Biochemist: The target is a CAP domain-containing protein from Verrucomicrobiota.

Target sequence: MRLWAITFLFLLAGFQASYAGSPRPPAGTGPAVVREMNLARQHPAIYAGYLTEMRGQFQGKNLVLPGRTVLRTHEGVAAVDDAIRFLRQTSPLAPLAFSEGMARAAADHVAEQAGGGFGHRGSGGRDPGERLNRHGIWSGRWGENISYDKSTAREIVIALIIDDGLRARKHRKNIFNPAFGVAGAAVGPHARYRTVCSIDFAGGYFEGTAASRSLLARN

Starting minibinder: MTEEELEELFEEFRRQWDESLELYREAAREQGLSDEEFDELARLAFEEVQAAFDRKREEIRRR

In silico complex, binder last:
């Protein structure tokens, strides 16, 4: 009961993402991924329409998109249909606030994976919460989604919502988790999978001032 | 970052929280919350931030 209410209060305030941030939305693929997740959160029926169009592009377990390498999937159209069913049953959620500090934490993980690394652990054995605390202070709880081999915000978010091959649908659950109020993301090159995207979520996130962020990173 | 620097950062958070508290209350009223409900939610939210700073303090001490 109270955990949802606490996240609700942070979302109403709208201050969790930045006290020193720019008034206009940031450009780039990372911010676009957050905006794309917000499209799915705020308008799940529209997003179900995107997935419905995609159904016709399967040949067995192979997804054949124009101009793209054929993608072999684990579940074929069944994972897409599961995601469509989920989206049609999902009530709209408030948008996640974008955090520059959380985007910098995601970028650190993208950079340390660039040589072919994989998974949630990074330099110094840090987990995502420890990485987030290098650029601000997270509160409530945190989550992380990592996507490989996708380069546009639309492709990344569609893949994470379908969540092919992961029957628990953990990446989808993060995107639609009402306990999260703020997010940041980054995309970059990856030696094995061509691209990697790291997305971090938190209940709340305090970035502090420009001066204090430098001090946080020293830890 | 030293523990003293972290406490200065927490005091900066507290200042911003205090400056915004009536805005939060007004938003809660628009969503149908009583002032008593808001006070309890505000207390719990502040405790979550305090817990977050406690975790960062422990990180500093482990170094």
């Amino acid at each position: 009961m109270r955990l949802w209410a606490i996240t609700f209060l942070f979302l109403l305030a709208g201050f969790q993402a930045s006290y020193a941030g720019s008034p206009r939305p940031p450009a780039g693929t990372g911010p676009a991924v957050v905006r794309e997740m917000n499209l799915a959160r705020q308008h799940p029926a529209i997003y179900a329409g995107y997935l419905t169009e995609m159904r016709g592009q399967f040949q067995g377990k192979n997804l054949v998109l124009p101009g793209r390498t054929v993608l072999r999937t684990h579940e074929g159209v069944a994972a897409v249909d599961d995601a469509i069913r989920f989206l049609r049953q999902t009530s709209p959620l408030a948008p996640l606030a974008f955090s520059e500090g959380m985007a910098r934490a995601a970028a650190d993980h993208v950079a340390e994976q660039a040589g072919g690394g994989f998974g949630h652990r990074g330099s110094g054995g840090r987990d995502p919460g420890e990485r987030l605390n290098r650029h601000g202070i997270w509160s409530g709880r945190w989550g992380e989604n990592i996507s490989y081999d996708k380069s546009t915000a639309r492709e990344i978010v569609i893949a994470l919502i379908i969540d092919d091959g992961l029957r628990a649908r953990k990446h989808r659950k993060n995107i639609f988790n009402p306990a999260f109020g703020v997010a940041g993301a980054a995309v970059g090159p990856h030696a094995r999978y061509r691209t990697v995207c790291s997305i971090d979520f938190a209940g709340g996130y305090f970035e502090g001032t420009a001066a204090s962020r430098s001090l946080l990173a020293r830890n | 970052m030293t523990e003293e620097e972290l406490e200065e950062l927490f005091e900066e958070f507290r200042r911003q929280w205090d400056e915004s508290l009536e805005l939060y209350r007004e938003a809660a009223r628009e969503q149908g919350l009583s002032d008593e409900e808001f006070d309890e939610l505000a207390r719990l939210a502040f405790e979550e931030v305090q817990a977050a700073f406690d975790r960062k303090r422990e990180e500093i001490r482990r170094r």

Every structure and binding outcome here is a prediction from a modelled interface, not a measurement.

Does R55E+R62A make this binder stickier to the target?

Structural biologist: No, it is predicted to be less sticky. Binder Arg55 rests on target Trp138, and binder Arg62 forms a salt bridge with target Glu130. The variant has no reliable placement, perhaps because it gives up that charge pair and puts an acid beside the ring.

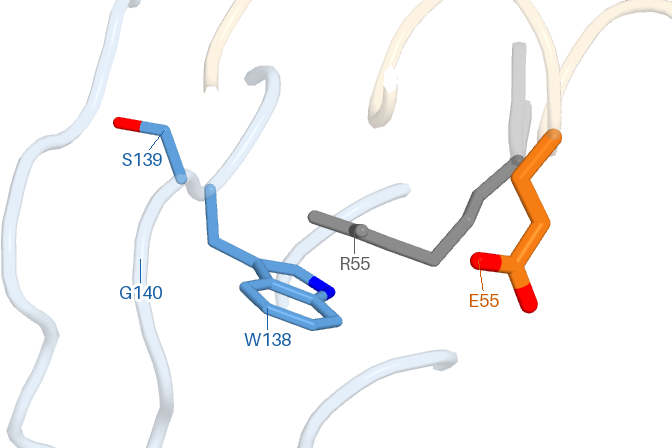
R55E overlaid on the earlier pose near target Trp138, with old side chains gray, new ones orange and target residues blue. Only one of the repeated predictions is pictured each time, with dashes for its possible hydrogen bonds; a bond that most other predictions lack is treated as absent in the text.

Biochemist: Is A27Y+A52V+E59Q worth making?

Structural biologist: Probably not; binding is predicted to fall. Binder Ala27 meets target Leu12, Ala52 meets target Ser139, and Glu59 hydrogen-bonds to target Asn133 and Asn219. The new pose is uncertain, but larger side chains may crowd the alanine sites.

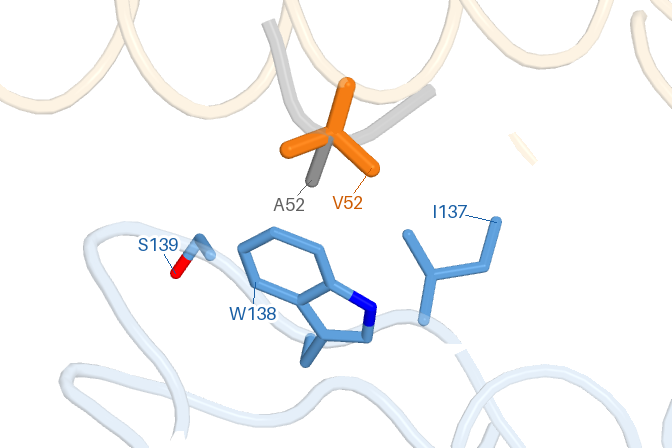
A52V beside target Ile137, Trp138 and Ser139.

Biochemist: How does L6F+L44Y+A52P affect the favourability of binding?

Structural biologist: It is predicted to go down. Binder Leu6 grazes target Ile137, and Leu44 touches target Arg2. No clear pose emerges; proline at 52 could disrupt the binder's second helix.

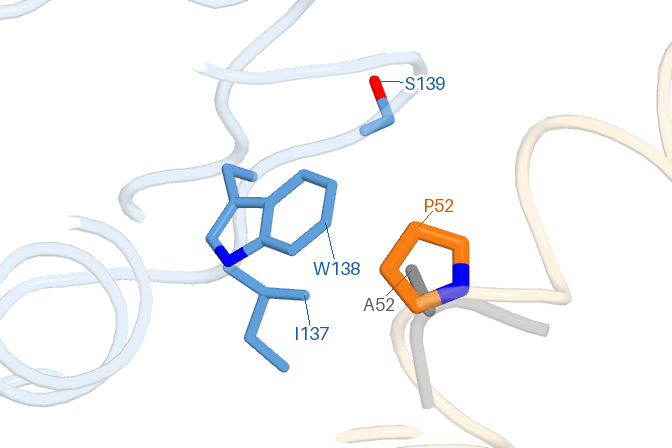
A52P near target Ile137, Trp138 and Ser139.

Biochemist: Does L9E+E12L+A28P make it stickier?

Structural biologist: No, less sticky in the model, with no dependable pose. Binder Leu9 sits against target Phe206 and Leu216, an oily patch ill suited to a charge. Binder Glu12 and Ala28 make little or no contact, though proline could bend the first helix.

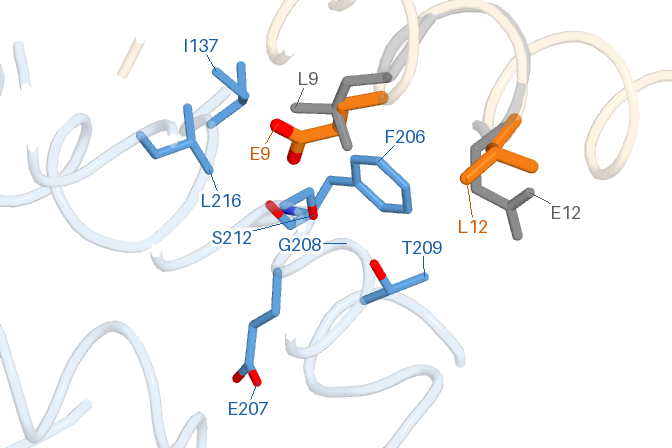
L9E+E12L overlaid on the earlier pose near target Phe206, Thr209 and Leu216.

Biochemist: Would E12T+Q16Y+K56H be worthwhile?

Structural biologist: Probably not; weaker binding is expected, and the placement is unresolved. Binder Gln16 leans on target Phe206, while Lys56 lies along target Ile137 and hydrogen-bonds to the backbone of target Asn133. Histidine may be too short to do both.

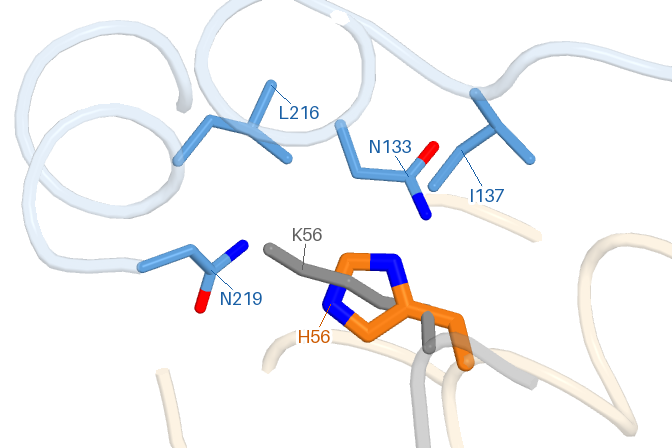
K56H among target Asn133, Ile137, Leu216 and Asn219.

Biochemist: What does L9Q+R55I do to the thermodynamics of binding?

Structural biologist: Predicted favourability drops, without a trustworthy pose. Binder Leu9 again turns polar, and Arg55 again loses its long side chain beside target Trp138. Either could be responsible.

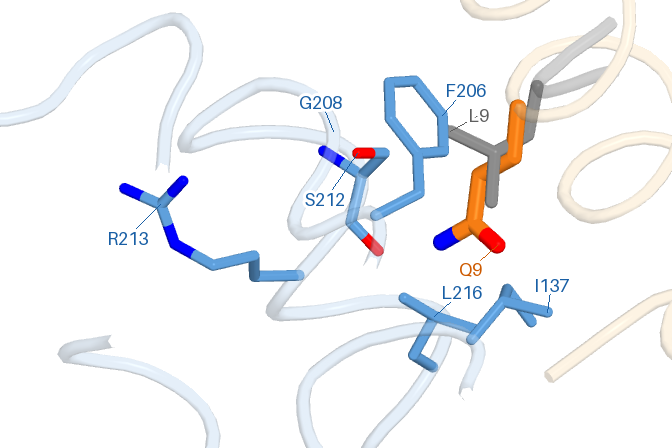
L9Q overlaid on the earlier pose near target Phe206 and Leu216.

Biochemist: Is the binder stickier with Y24K+Q31A+V49F?

Structural biologist: Yes, far stickier by prediction, and this becomes the running best. Binder Val49 touches target Phe10; in a shifted pose, Phe49 lies against target Ser139, Gly204, Tyr205 and Phe206. Its broad ring plausibly covers these strands better, though no change is tested alone.

Binder position 24 trades target Ala13 for a light touch on Leu11 and Phe15, and position 31 leaves target Phe8. Binder Arg55 gains a hydrogen bond to the backbone of target Trp138, while Lys56 and Glu59 lose theirs to target Asn133.

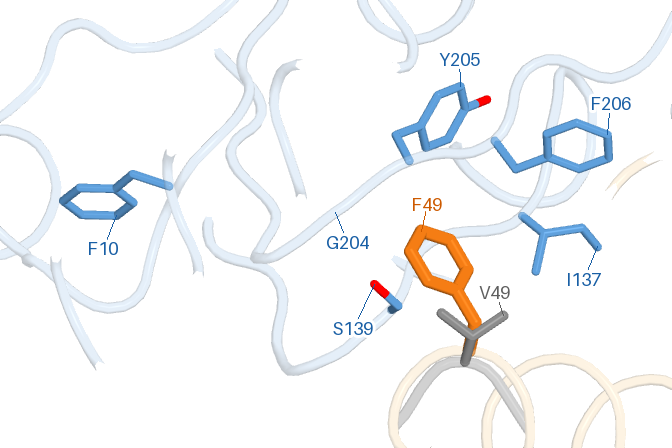
V49F with target Phe10, Ser139, Gly204, Tyr205 and Phe206.

Biochemist: And L41A+A52G, is that worth it?

Structural biologist: Probably, yes. A gain in binding is predicted, so both changes carry forward. Binder position 41 lets go of target Ala5 and Phe8, and position 52 leaves target Ser139, only brushing Ile137 and Trp138. Binder Lys56 now hydrogen-bonds to the backbones of target Asn133 and Leu216, so less bulk may let the helix settle.

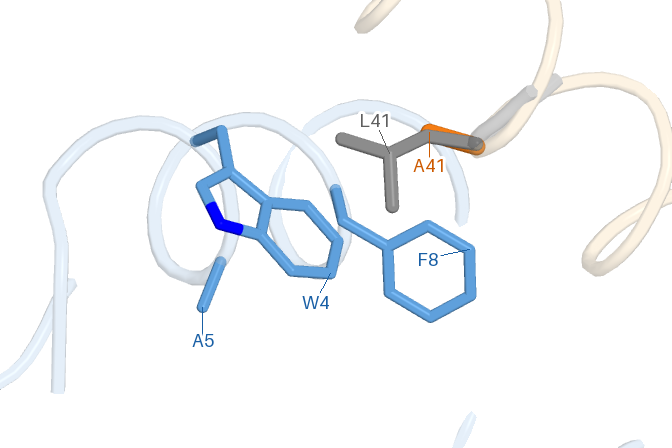
L41A beside target Trp4, Ala5 and Phe8.

Biochemist: How is binding favourability affected by A27S+A45M?

Structural biologist: It goes down in the model. Neither binder alanine has a steady contact, and Ser27 adds none. Met45 reaches target Phe10, but the pose moves, separating binder Trp17 from target Phe15 and binder Leu33 from target Trp4. The new contact apparently cannot repay those losses.

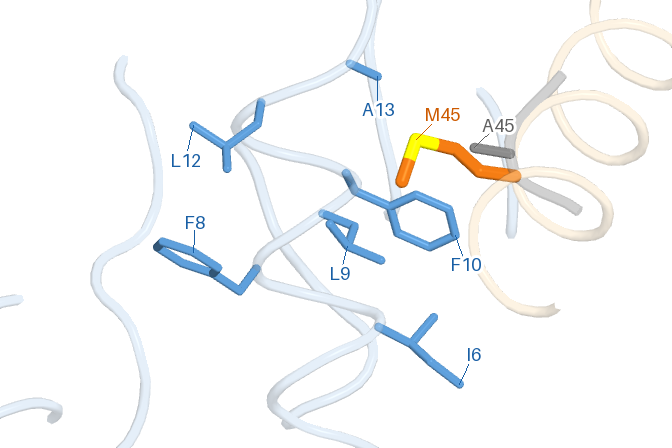
A45M near target Phe8, Phe10 and Leu12.

Biochemist: Does W17F+F38M+I60L add stickiness?

Structural biologist: No, the binder is predicted to be far less sticky, and its position is uncertain. Binder Trp17 rests on target Phe15, which a smaller ring may cover poorly. Binder Phe38 and Ile60 hardly engage the target here, but could support the fold.

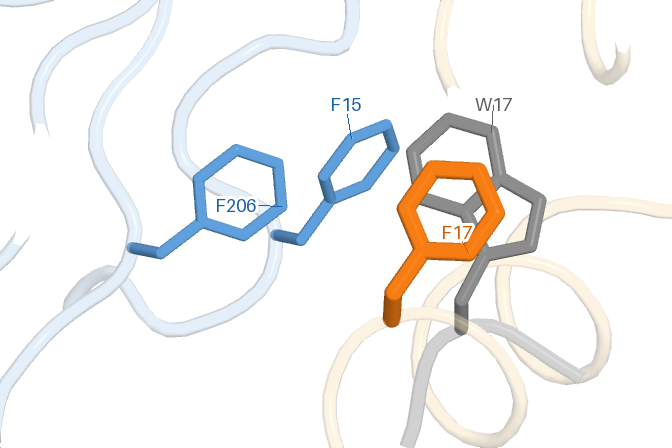
W17F near target Phe15 and Phe206.

Biochemist: Is there a case for L23A+L44K+E47R?

Structural biologist: Probably, yes. Predicted binding improves, giving a new running best. None of these positions steadily touches the target before or after, so direct contacts do not explain it. Elsewhere, binder Lys24 gains target Leu12, and binder Ala28 and Leu33 gain target Phe8, while Lys56 leaves target Asn219.

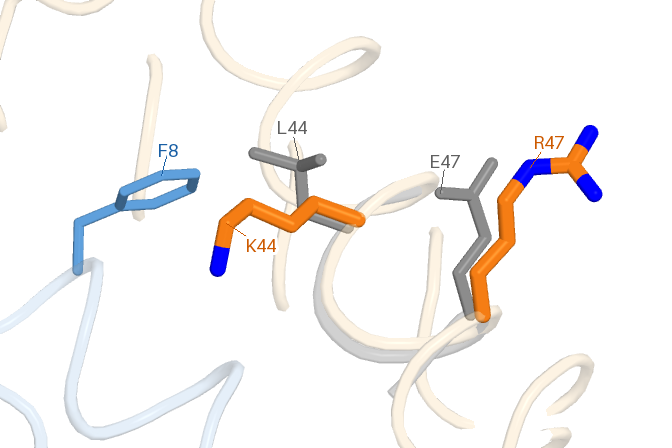
L44K+E47R with target Phe8.

Biochemist: Which way does favourability move with Q16V+F53Y?

Structural biologist: Sharply down, by prediction. Binder position 16 keeps target Phe206 but loses Phe15, and position 53 keeps target Ile137 but loses Phe206. The shifted pose also takes binder Phe13 and Trp17 off target Phe15. Despite new contacts from binder Leu9 and Glu12, loosening this aromatic cluster seems costly.

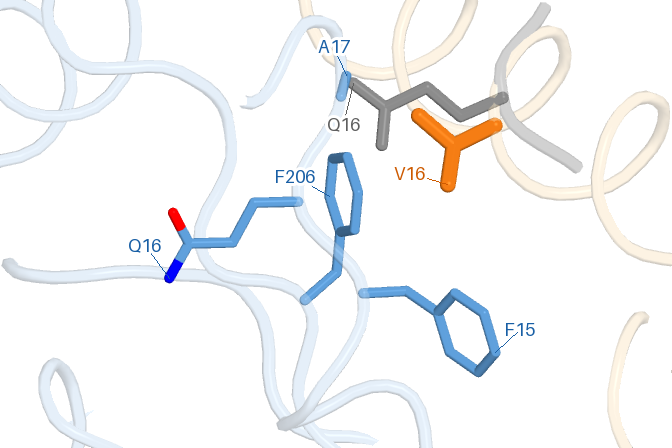
Q16V near target Phe15 and Phe206.

Biochemist: Does M1Y+G32K make the binder stickier?

Structural biologist: No, far less sticky in the model. Binder Tyr1 meets target Leu215 and Leu216 just as Met1 does. Lys32 loses glycine's faint touch on target Trp4, and binder Ala45 leaves target Leu12. That hardly explains so large a drop; the binder's loop may need glycine's flexibility.

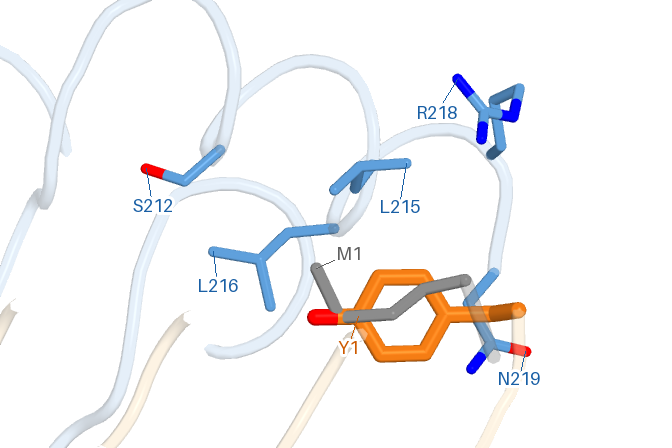
M1Y beside target Leu215 and Leu216.

Biochemist: Is Q16H+A31M+F38L a worthwhile step?

Structural biologist: Probably not; binding is expected to weaken. Binder position 16 swaps target Phe15 and Phe206 for Ala17, and position 38 swaps target Phe8 and Leu12 for Phe10. Binder Met31 reaches target Ala5 and Leu9, where alanine only skims Trp4. The pose shifts, apparently to a poorer grip on the target's N-terminal helix.

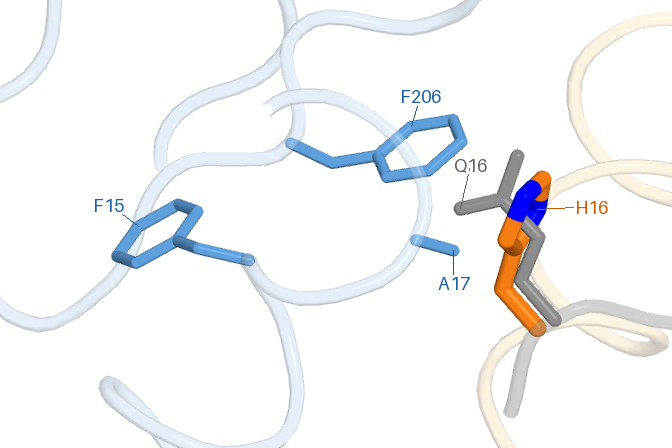
Q16H near target Phe15, Ala17 and Phe206.

Biochemist: How does binding favourability respond to E5Y+F53S+E59D?

Structural biologist: It is predicted to fall steeply, with no convincing pose. Binder Glu5 touches target Leu215, and Glu59 is now peripheral. Binder Phe53 spans target Ile137 and Phe206, and small, polar serine would probably leave a gap there.

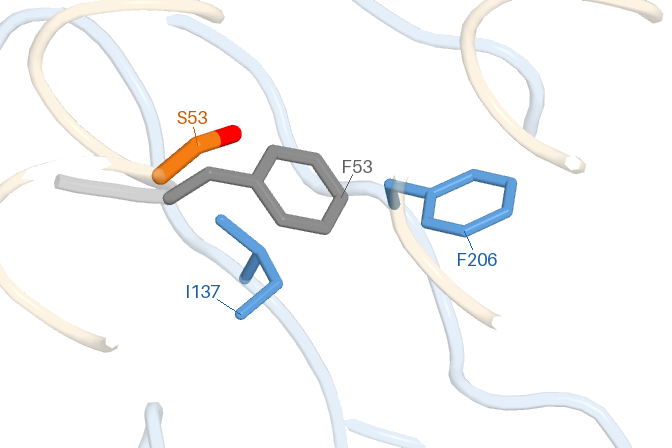
F53S overlaid on the earlier pose beside target Ile137 and Phe206.

Biochemist: Would E48N+F49L+F53Y make it stickier?

Structural biologist: No, much less sticky by prediction, and the pose is in doubt. Binder Glu48 touches target Gly140, while Phe49 links target Phe15 to the strands around Phe206. Leucine lacks that flat face, and tyrosine at 53 may bring a hydroxyl into oily surroundings.

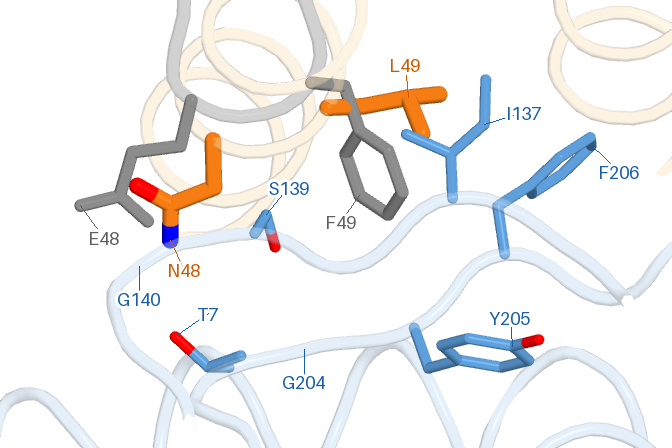
F49L+E48N near target Ser139, Gly140 and Phe206.

Biochemist: What about A31G+G52R, worth it?

Structural biologist: Probably not; a large loss of binding is predicted, with no settled pose. Binder Ala31 only skims target Trp4, though glycine could loosen its helix. Binder Gly52 lies by target Ile137 and Trp138, where arginine probably lacks room.

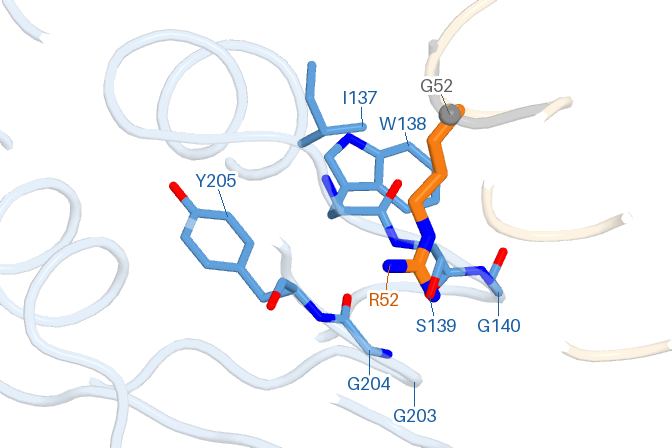
G52R overlaid on the earlier pose near target Ile137, Trp138 and Ser139.

Biochemist: Which design comes out best overall?

Structural biologist: The one combining Y24K+Q31A+V49F, L41A+A52G and L23A+L44K+E47R. It has a confidently modelled interface and is predicted to bind far better than the start.

Final sequence: MTEEELEELFEEFRRQWDESLEAKREAAREAGLSDEEFDEAARKAFREFQAGFDRKREEIRRR

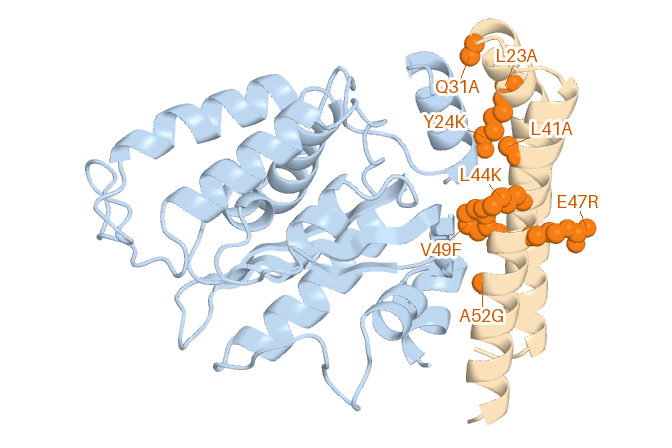
The final complex, with target pale blue, binder pale orange and changed side chains as orange spheres.

Biochemist: So what does this target want from a binder?

Structural biologist: Changes always come in groups, so single-position preferences are inferences. The predictions favor an aromatic core, with binder Phe13, Trp17, Phe49 and Phe53, helped by Gln16, gathered around target Phe15, Ile137 and Phe206. Hydrophobic binder Met1 and Leu9 cover the target's Leu215 and Leu216 patch, while binder Leu33, Phe38 and small alanines at 28, 41 and 45 cradle the helix bearing target Phe8 and Leu12.

They also favor long, basic side chains at binder positions 24, 55 and 56, which both pack and hydrogen-bond to the target's backbone, and glycine at 32 and 52. They disfavor polar residues at 9, bulk at 45 or 52, smaller side chains in place of the core rings, a hydroxyl at 53 and proline within either helix.